# Reshaping a nanobody against bacterial GrpE

GrpE is the bacterial nucleotide exchange factor for the chaperone DnaK. The site addressed here is mostly loops, with a little strand, and mixes exposed backbone with hydrophobic and charged side chains.

Target sequence: MSGEQINTIDQLEQSLMGIAVESWRFSRLFARVVNKLDAGEAGRYVNQLRYFQKKVEESLNASGLKLVNVEGQPFDPGMAASALNIGDFGPDDQLLVDQMVEPIIMGPEGLRKQGTVMLRKVHA

Starting nanobody: DVQLVESGGGLVQPGGSLRLSCAASGFTIRRYTAGWFRQAPGKEREFIGAINPASDSTYYAVSEKGRFTISRDNSKNTLYLQMNSLRPEDTAVYYCAARIPVGGFTRRPEDYDYWGQGTLVTVSS

Structure prediction before any mutation:
């Protein structure tokens, strides 16, 4: 196996992860659009979206990759995600993940790509 | 074949220093949240601190933050705990642990996936 073949395999994995992230971002946009439709019309598109997401997940799983969604979880210092709006908060604020902008990608040996999130303050 | 092995424990005088090592095999420790816990006799396992797999940021429990430093040598797949100004209250079995960096809480021992067997640190005259 030459170094060129090894580099090609790494490039394909990076390309696959790139496609997965953009598929994630589009899926979330599509879901927001669907949420603005009436219930009868929305149901059809929800099923199409679910099928698309399933096929993306199946392709990633075949390569040992998994998309991880942490929305709604408390933000934790050890979480593999960067927060775009961290500067809006103080050091004593209790925070949770309001929105995943980019997913976390795990592989067989652990973290492959950190995610990107928006946080919000936990309020009583 | 995943394994964490602590070393460097032993007897040390009050005020002394000790560096613990945690060698990982069967996985890449940099890709996980990795940290240290300790358990004194009759007490619950206590979080000391952890290092983030993406940013290399370290986070410590409120207690003893200024005396302990966590570091990671990625080339050796090894986590370290530097302990300074040791006190008899630091006597405990020290554990390294690693967790998938999603879900749960970094401070909670039940949220960790891999554990070493521990190394005893005794701080005594």
């Amino acid at each position: 196996m030459s170094g060129e073949q090894i580099n090609t395999i790494d490039q394909l994995e990076q390309s696959l992860m790139g496609i997965a992230v953009e598929s994630w971002r589009f899926s979330r946009l599509f879901a927001r659009v669907v949420n603005k439709l009436d219930a009868g019309e929305a149901g059809r598109y929800v099923n199409q979206l679910r099928y698309f997401q399933k096929k993306v997940e199946e392709s990633l799983n075949a390569s040992g990759l998994k998309l991880v969604n942490v929305e709604g979880q408390p933000f934790d210092p050890g979480m593999a995600a960067s927060a775009l709006n961290i500067g809006d908060f103080g050091p004593d604020d209790q925070l949770l993940v309001d929105q995943m902008v980019e997913p976390i990608i795990m592989g067989p040996e652990g973290l492959r790509k950190q995610g990107t999130v928006m946080l919000r303050k936990v309020h009583a | 074949d995943v394994q964490l092995v602590e070393s460097g424990g032993g007897l040390v005088q009050p005020g002394g220093s000790l560096r613990l090592s945690c060698a990982a095999s069967g996985f890449t420790i940099r890709r996980y949240t990795a940290g240290w816990f300790r358990q004194a006799p009759g007490k619950e396992r206590e979080f000391i601190g952890a290092i983030n797999p993406a940013s290399d940021s370290t986070y410590y429990a409120v207690s003893e933050k200024g005396r302990f430093t966590i570091s990671r040598d990625n080339s050796k797949n090894t986590l370290y705990l530097q302990m300074n100004s040791l006190r008899p209250e630091d006597t405990a079995v020290y554990y390294c642990a690693a967790r998938i960096p999603v879900g749960g809480f970094t401070r909670r021992p039940e949220d960790y996936d891999y554990w070493g067997q521990g190394t005893l640190v005794t701080v005594s005259s």

Every structure and binding outcome here is computed, with no experiment behind it. Numbering is sequential along each chain and follows no antibody scheme. Target residues are marked GrpE, and all others belong to the nanobody. Each mutant is built on and compared with the current lead, initially the starting design.

1. What does Y32→F/T33→M/P101→A do? Y32 rests on GrpE E109 and G110, T33 hydrogen-bonds to the GrpE G78 backbone, and P101 pairs backbones with GrpE A80 while touching GrpE M106. The mutant is predicted to bind far more weakly. It has no reliable pose, and the blame cannot be divided among the substitutions.

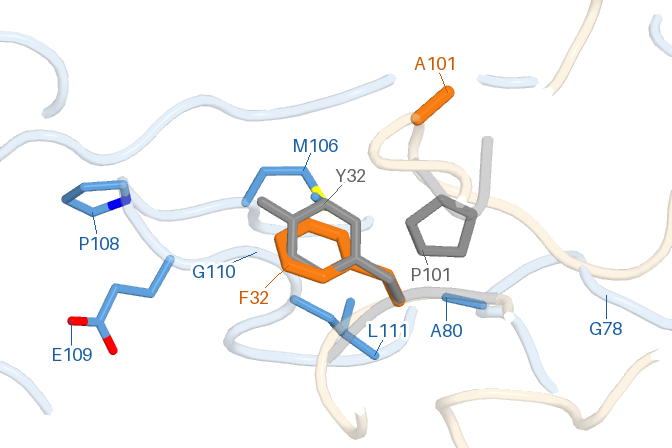
P101→A and Y32→F overlaid on the earlier pose near GrpE A80, M106, E109 and G110, with old side chains gray, new ones orange and target residues blue. Throughout, dashed lines are the polar contacts of just the one model drawn; the description keeps to bonds found in a majority of the models.

2. How about P53→A/F105→K? P53 in CDR2 lies against GrpE L111, and F105 in CDR3 against GrpE P74. Predicted binding is much weaker, with no convincing placement on the target. Disturbing two hydrophobic contacts without adding another may be the cause.

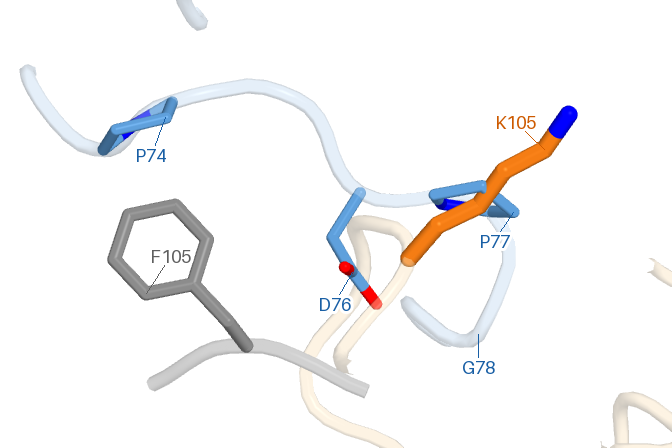
F105→K overlaid on the earlier pose, beside GrpE P74, D76 and P77.

3. What comes of A54→L/T106→S? A54 touches GrpE Q114, while T106 hydrogen-bonds to GrpE D76 and the GrpE G78 backbone. Predicted binding is about the same, so the current lead stays. L54 meets GrpE L111, and S106 keeps the bonds to GrpE D76 but loses the one to GrpE G78. Gains and losses may cancel.

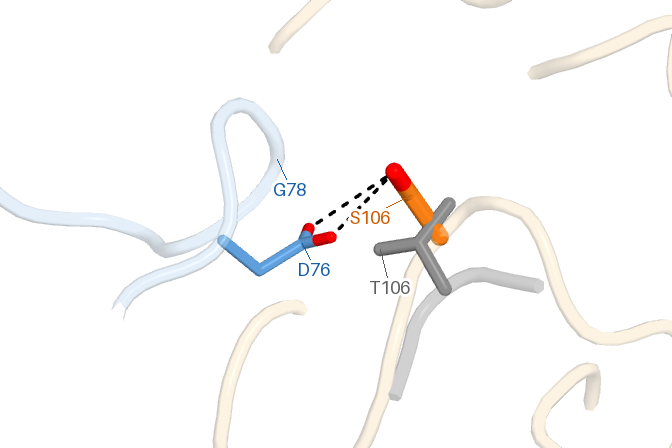
T106→S with GrpE D76 and G78.

4. How does Y32→W/P53→S/Y59→E fare? Y32 covers GrpE E109 and G110, P53 meets GrpE L111, and Y59 leans on GrpE P77. This mutant is predicted to bind much more weakly and cannot be placed reliably. A glutamate near acidic GrpE D76 is one possible culprit.

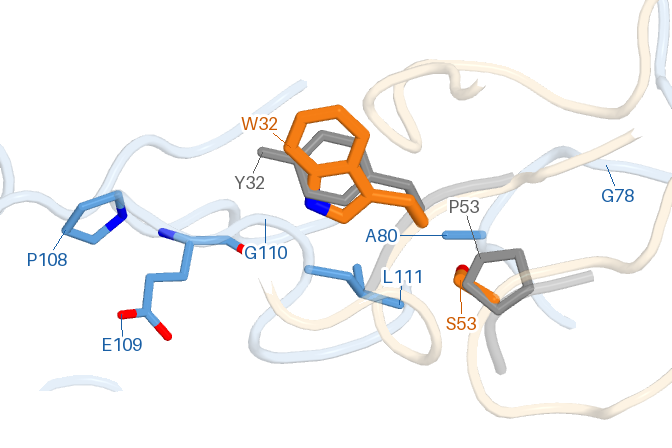
Y32→W and P53→S overlaid on the earlier pose, near GrpE E109, G110 and L111.

5. What happens with G103→D/T106→S in CDR3? G103 grazes GrpE Q73, and T106 bonds to GrpE D76 and G78. Modelled binding weakens sharply, leaving no trustworthy pose. Since mutant 3 tolerates S106, suspicion falls on D103, whose charge may suit this surface poorly.

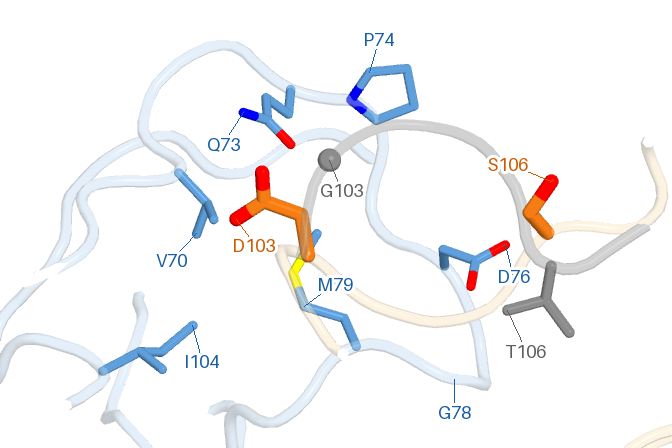
G103→D and T106→S overlaid on the earlier pose, near GrpE V70, Q73 and D76.

6. What about N52→Y/P53→L/T106→Y? N52 hydrogen-bonds to the backbone of GrpE P77 and M79, P53 touches GrpE L111, and T106 holds GrpE D76 and G78. The mutant is predicted to bind far more weakly. No dependable pose emerges, perhaps because three larger side chains crowd the target's loops.

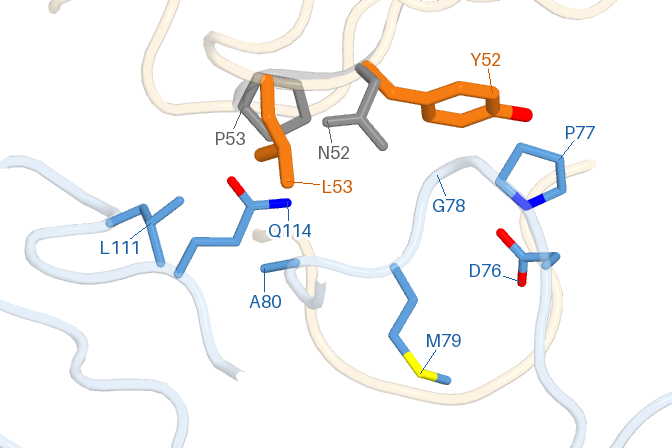
N52→Y and P53→L near GrpE P77, G78, M79 and L111.

7. Where does P53→A/A54→L/F105→K lead? The original residues touch GrpE L111, Q114 and P74, respectively. This mutant is predicted to bind more tightly and becomes the current lead. A53 still meets GrpE L111, L54 spreads across GrpE L111, R112 and K113, and K105 has no lasting partner. The gain comes despite lost hydrogen bonds at T33, N52 and P101. Only A54→L separates this design from mutant 2, so leucine makes the difference in this setting, probably through added hydrophobic packing. Mutant 3 shows that it does not guarantee a gain in other company.

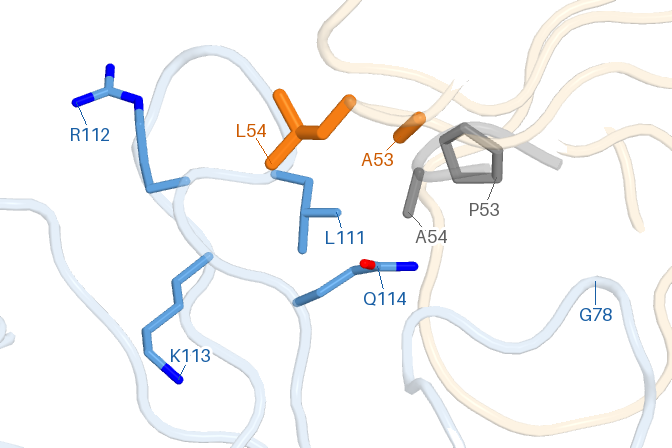
A54→L and P53→A beside GrpE L111, R112, K113 and Q114.

8. What does N52→R/T106→E bring? N52 bonds to the GrpE P77 backbone, and T106 bonds to GrpE D76 while touching GrpE G78. Predicted binding is far weaker, and the pose is unresolved. Glutamate may repel GrpE D76, and arginine may be too long for position 52.

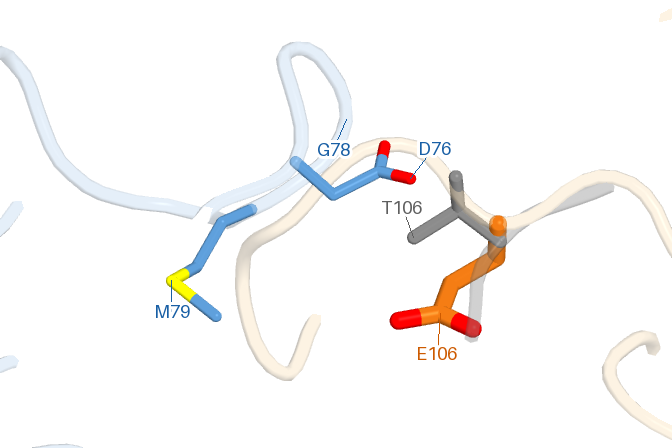
T106→E overlaid on the earlier pose, near GrpE D76, G78 and M79.

9. How does R31→K/S55→Q compare? R31 touches GrpE G110 and R112 and hydrogen-bonds to the GrpE L111 backbone through both its own backbone and its side chain. S55 only brushes GrpE Q114. The pair is predicted to bind much more weakly, with no credible pose. Lysine keeps the charge but may miss arginine's bonding geometry, though the contacts do not explain so large a drop.

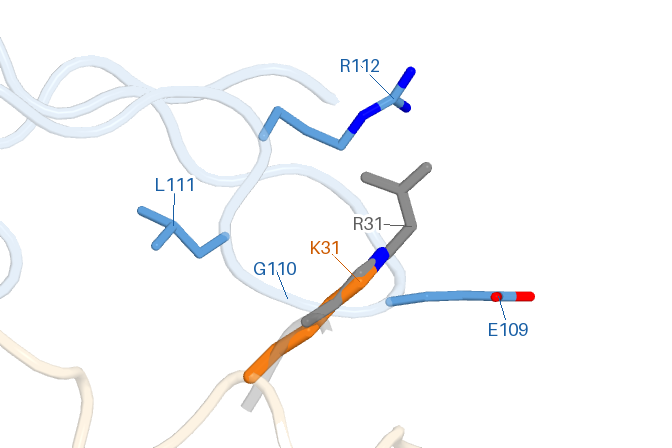
R31→K beside GrpE G110, L111 and R112.

10. What follows from R31→E/L54→N/T106→L? R31 lies along GrpE G110 to R112, L54 covers GrpE L111 to K113, and T106 bonds to GrpE D76. Computed binding falls steeply, and the complex cannot be modelled with confidence. Losing both the hydrophobic leucine at 54 and the hydroxyl at 106 is a plausible reason.

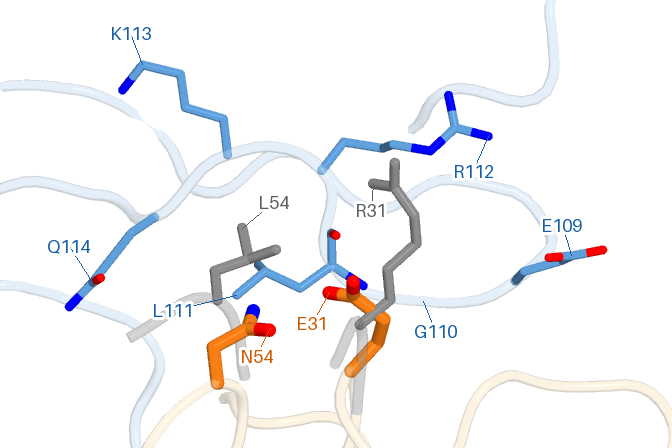
R31→E and L54→N along GrpE E109 to Q114.

11. What is the effect of Y32→F/T106→S? Y32 sits on GrpE E109 and G110, and T106 engages GrpE D76 and G78. Tighter binding is predicted, and both substitutions join the current lead. F32 keeps the ring's contacts, and S106 still hydrogen-bonds to GrpE D76 and touches GrpE G78, while R31 loses its side-chain bond to GrpE L111. The tyrosine hydroxyl and threonine methyl appear dispensable, but the contacts do not explain the gain.

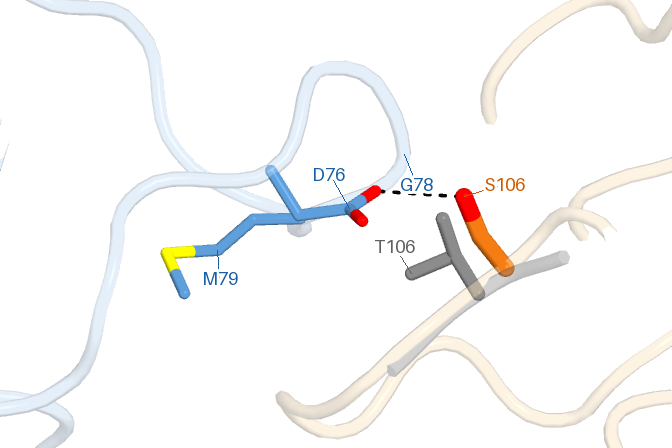
T106→S with GrpE D76, G78 and M79.

12. And R31→K/S55→N? R31 touches GrpE G110 and R112 and pairs backbones with GrpE L111, while S55 skims GrpE Q114. The mutant is predicted to bind more weakly. N55 gains a hydrogen bond to GrpE Q114, and K31 keeps the backbone pairing. However, K31 no longer rests against GrpE R112 while staying near its positive charge, which may outweigh the new bond.

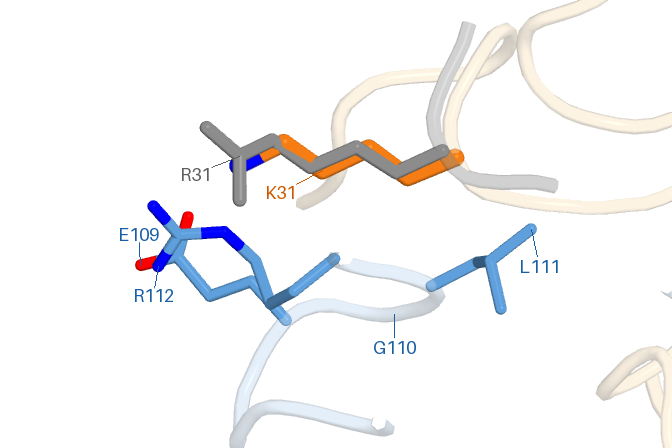
R31→K near GrpE E109 to R112.

13. What does N52→G/G103→F change? N52 bonds to the GrpE P77 backbone, and G103 hardly reaches GrpE V70, Q73 and M79. Predicted to bind more tightly, this mutant takes over as the current lead. F103 settles against GrpE V68, V70 and Q73. G52 makes no persistent contact, but T33 and Y59 gain bonds to the GrpE G78 backbone, and R31 recovers its side-chain bond to GrpE L111. The ring probably buries the two valines, and glycine may let its neighbors approach more closely, although neither substitution is tested alone.

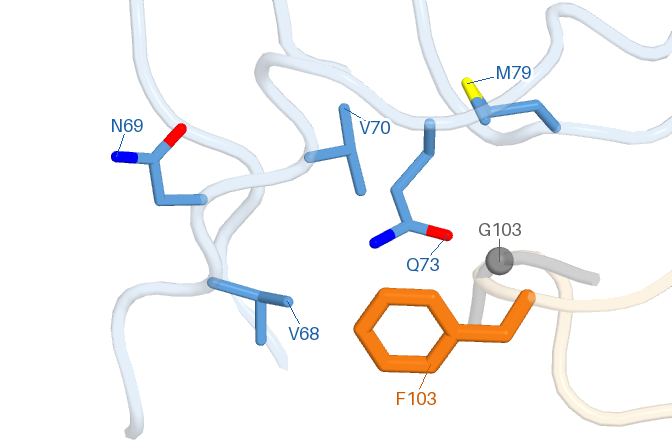
G103→F with GrpE V68, V70, Q73 and M79.

14. How does the interface respond to I100→W/P101→Y? I100 lightly touches GrpE M106, and P101 rests on GrpE A80, sharing a backbone hydrogen bond with it. Much weaker binding is predicted. W100 reaches GrpE M106, E109 and G110, but Y101 has no stable contact, and V102 takes over the pairing with GrpE A80. T33, Y59 and S106 each lose a hydrogen bond, suggesting that the bulky rings shift CDR3 and unsettle its surroundings.

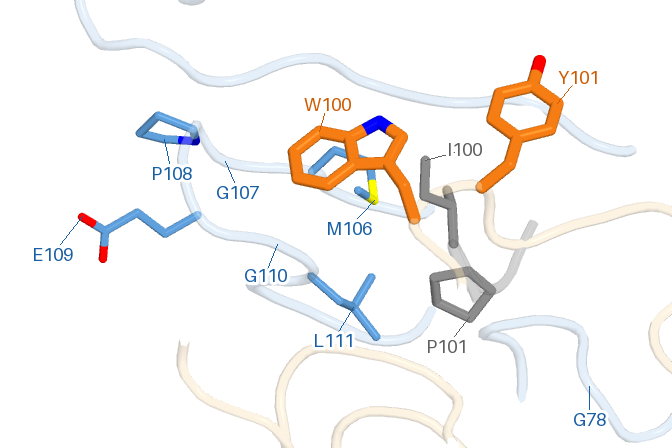
I100→W and P101→Y near GrpE M106, E109, G110 and L111.

15. What of A53→L/S55→Q/G104→H? A53 touches GrpE L111 and bonds through its backbone to GrpE Q114, while S55 and G104 graze GrpE Q114 and D76, respectively. This mutant is predicted to bind far more weakly and finds no reliable pose. Positions 53 and 104 may lack room for larger side chains.

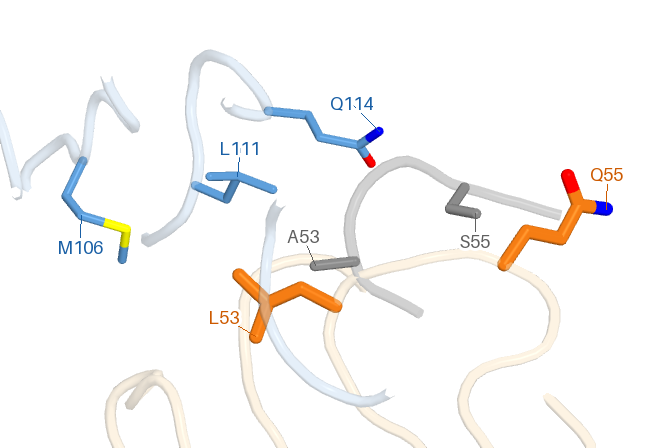
A53→L and S55→Q near GrpE M106, L111 and Q114.

16. How does F32→H/S55→Y/F103→R turn out? F32 lies on GrpE E109 and G110, S55 brushes GrpE Q114, and F103 covers GrpE V68, V70 and Q73. The prediction is weaker binding. Y55 meets GrpE Q114, R103 bonds to the GrpE N69 backbone, and T28 bonds to GrpE E109. Yet H32 makes only faint contact and R103 leaves the valines, so the lost packing probably matters more than the added bonds.

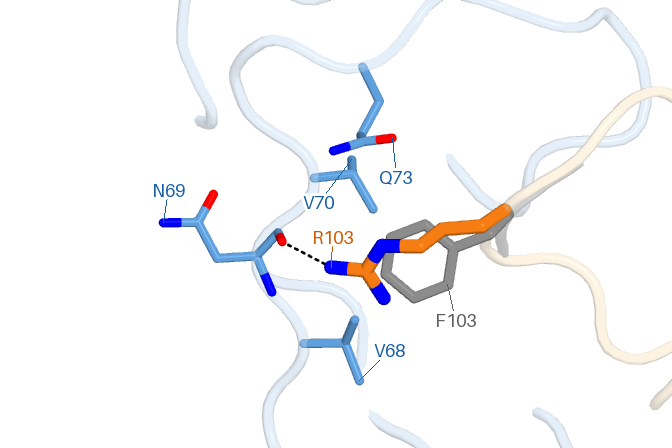
F103→R beside GrpE V68, N69, V70 and Q73.

17. What results from R31→E/I100→N? R31 bonds to the GrpE L111 backbone and lies against like-charged GrpE R112, while I100 just reaches GrpE M106. The mutant is predicted to bind more weakly. N100 remains a marginal contact. E31 forms a salt bridge with GrpE R112, but it lacks the side-chain bond to GrpE L111 and sits near GrpE E109. Reversing the charge may simply exchange one repulsion for another.

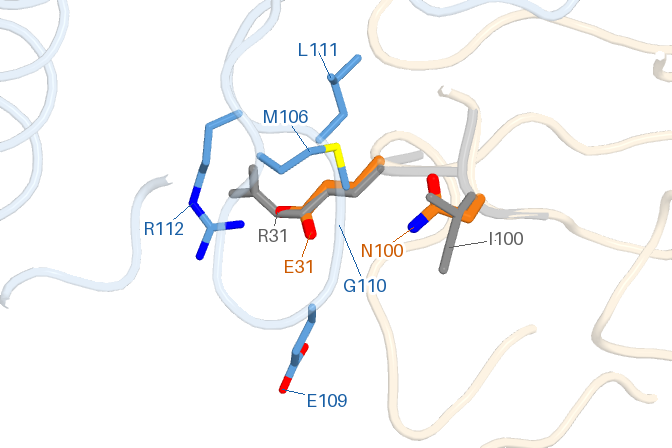
R31→E and I100→N with GrpE M106, E109, L111 and R112.

18. What happens with R31→Y/Y59→F/P101→Y? The original residues hydrogen-bond to the backbone at GrpE L111, G78 and A80, respectively. Predicted binding is much weaker, with no dependable pose. F59 lacks a bonding hydroxyl, and Y101 also appears in mutant 14, so several anchors may be disturbed together.

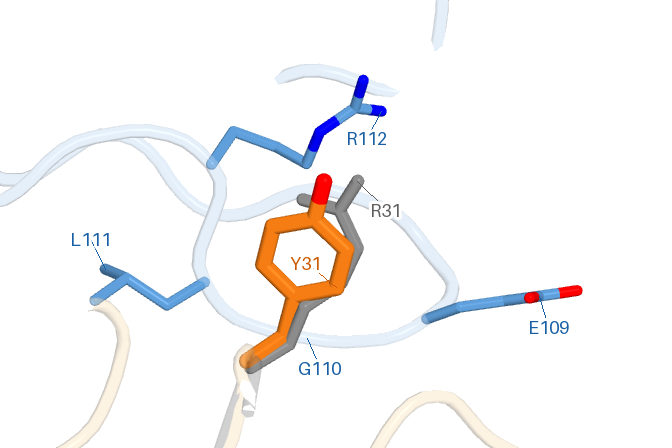
R31→Y overlaid on the earlier pose, beside GrpE E109 to R112.

The best design is mutant 13, carrying Y32→F/N52→G/P53→A/A54→L/G103→F/F105→K/T106→S. It is predicted to bind far more tightly than the starting nanobody, with moderate confidence in the modelled interface.

Final sequence: DVQLVESGGGLVQPGGSLRLSCAASGFTIRRFTAGWFRQAPGKEREFIGAIGALSDSTYYAVSEKGRFTISRDNSKNTLYLQMNSLRPEDTAVYYCAARIPVFGKSRRPEDYDYWGQGTLVTVSS

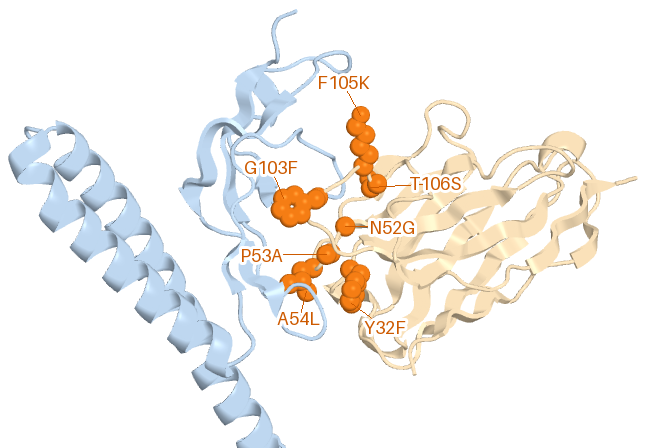
The final complex, with GrpE pale blue, the nanobody pale orange and side chains that differ from the start shown as orange spheres.

The predictions favor a binder that hydrogen-bonds to GrpE's exposed loop backbone and covers the hydrophobic patches beside it. R31 holds GrpE L111, T33 and Y59 hold GrpE G78, and P101 pairs with GrpE A80, while a small hydroxyl side chain at 106 serves GrpE D76. The favored packing comes from phenylalanine at 32 over GrpE E109 and G110, leucine at 54 against GrpE L111 and R112, and phenylalanine at 103 on GrpE V68 and V70.

Because the substitutions come in groups, most lessons about single positions remain inferences. With that caution, the predictions favor keeping 52 and 53 small and retaining R31 and P101. They argue against charge at 103, large or acidic side chains at 106, and trading established packing for an extra hydrogen bond or salt bridge.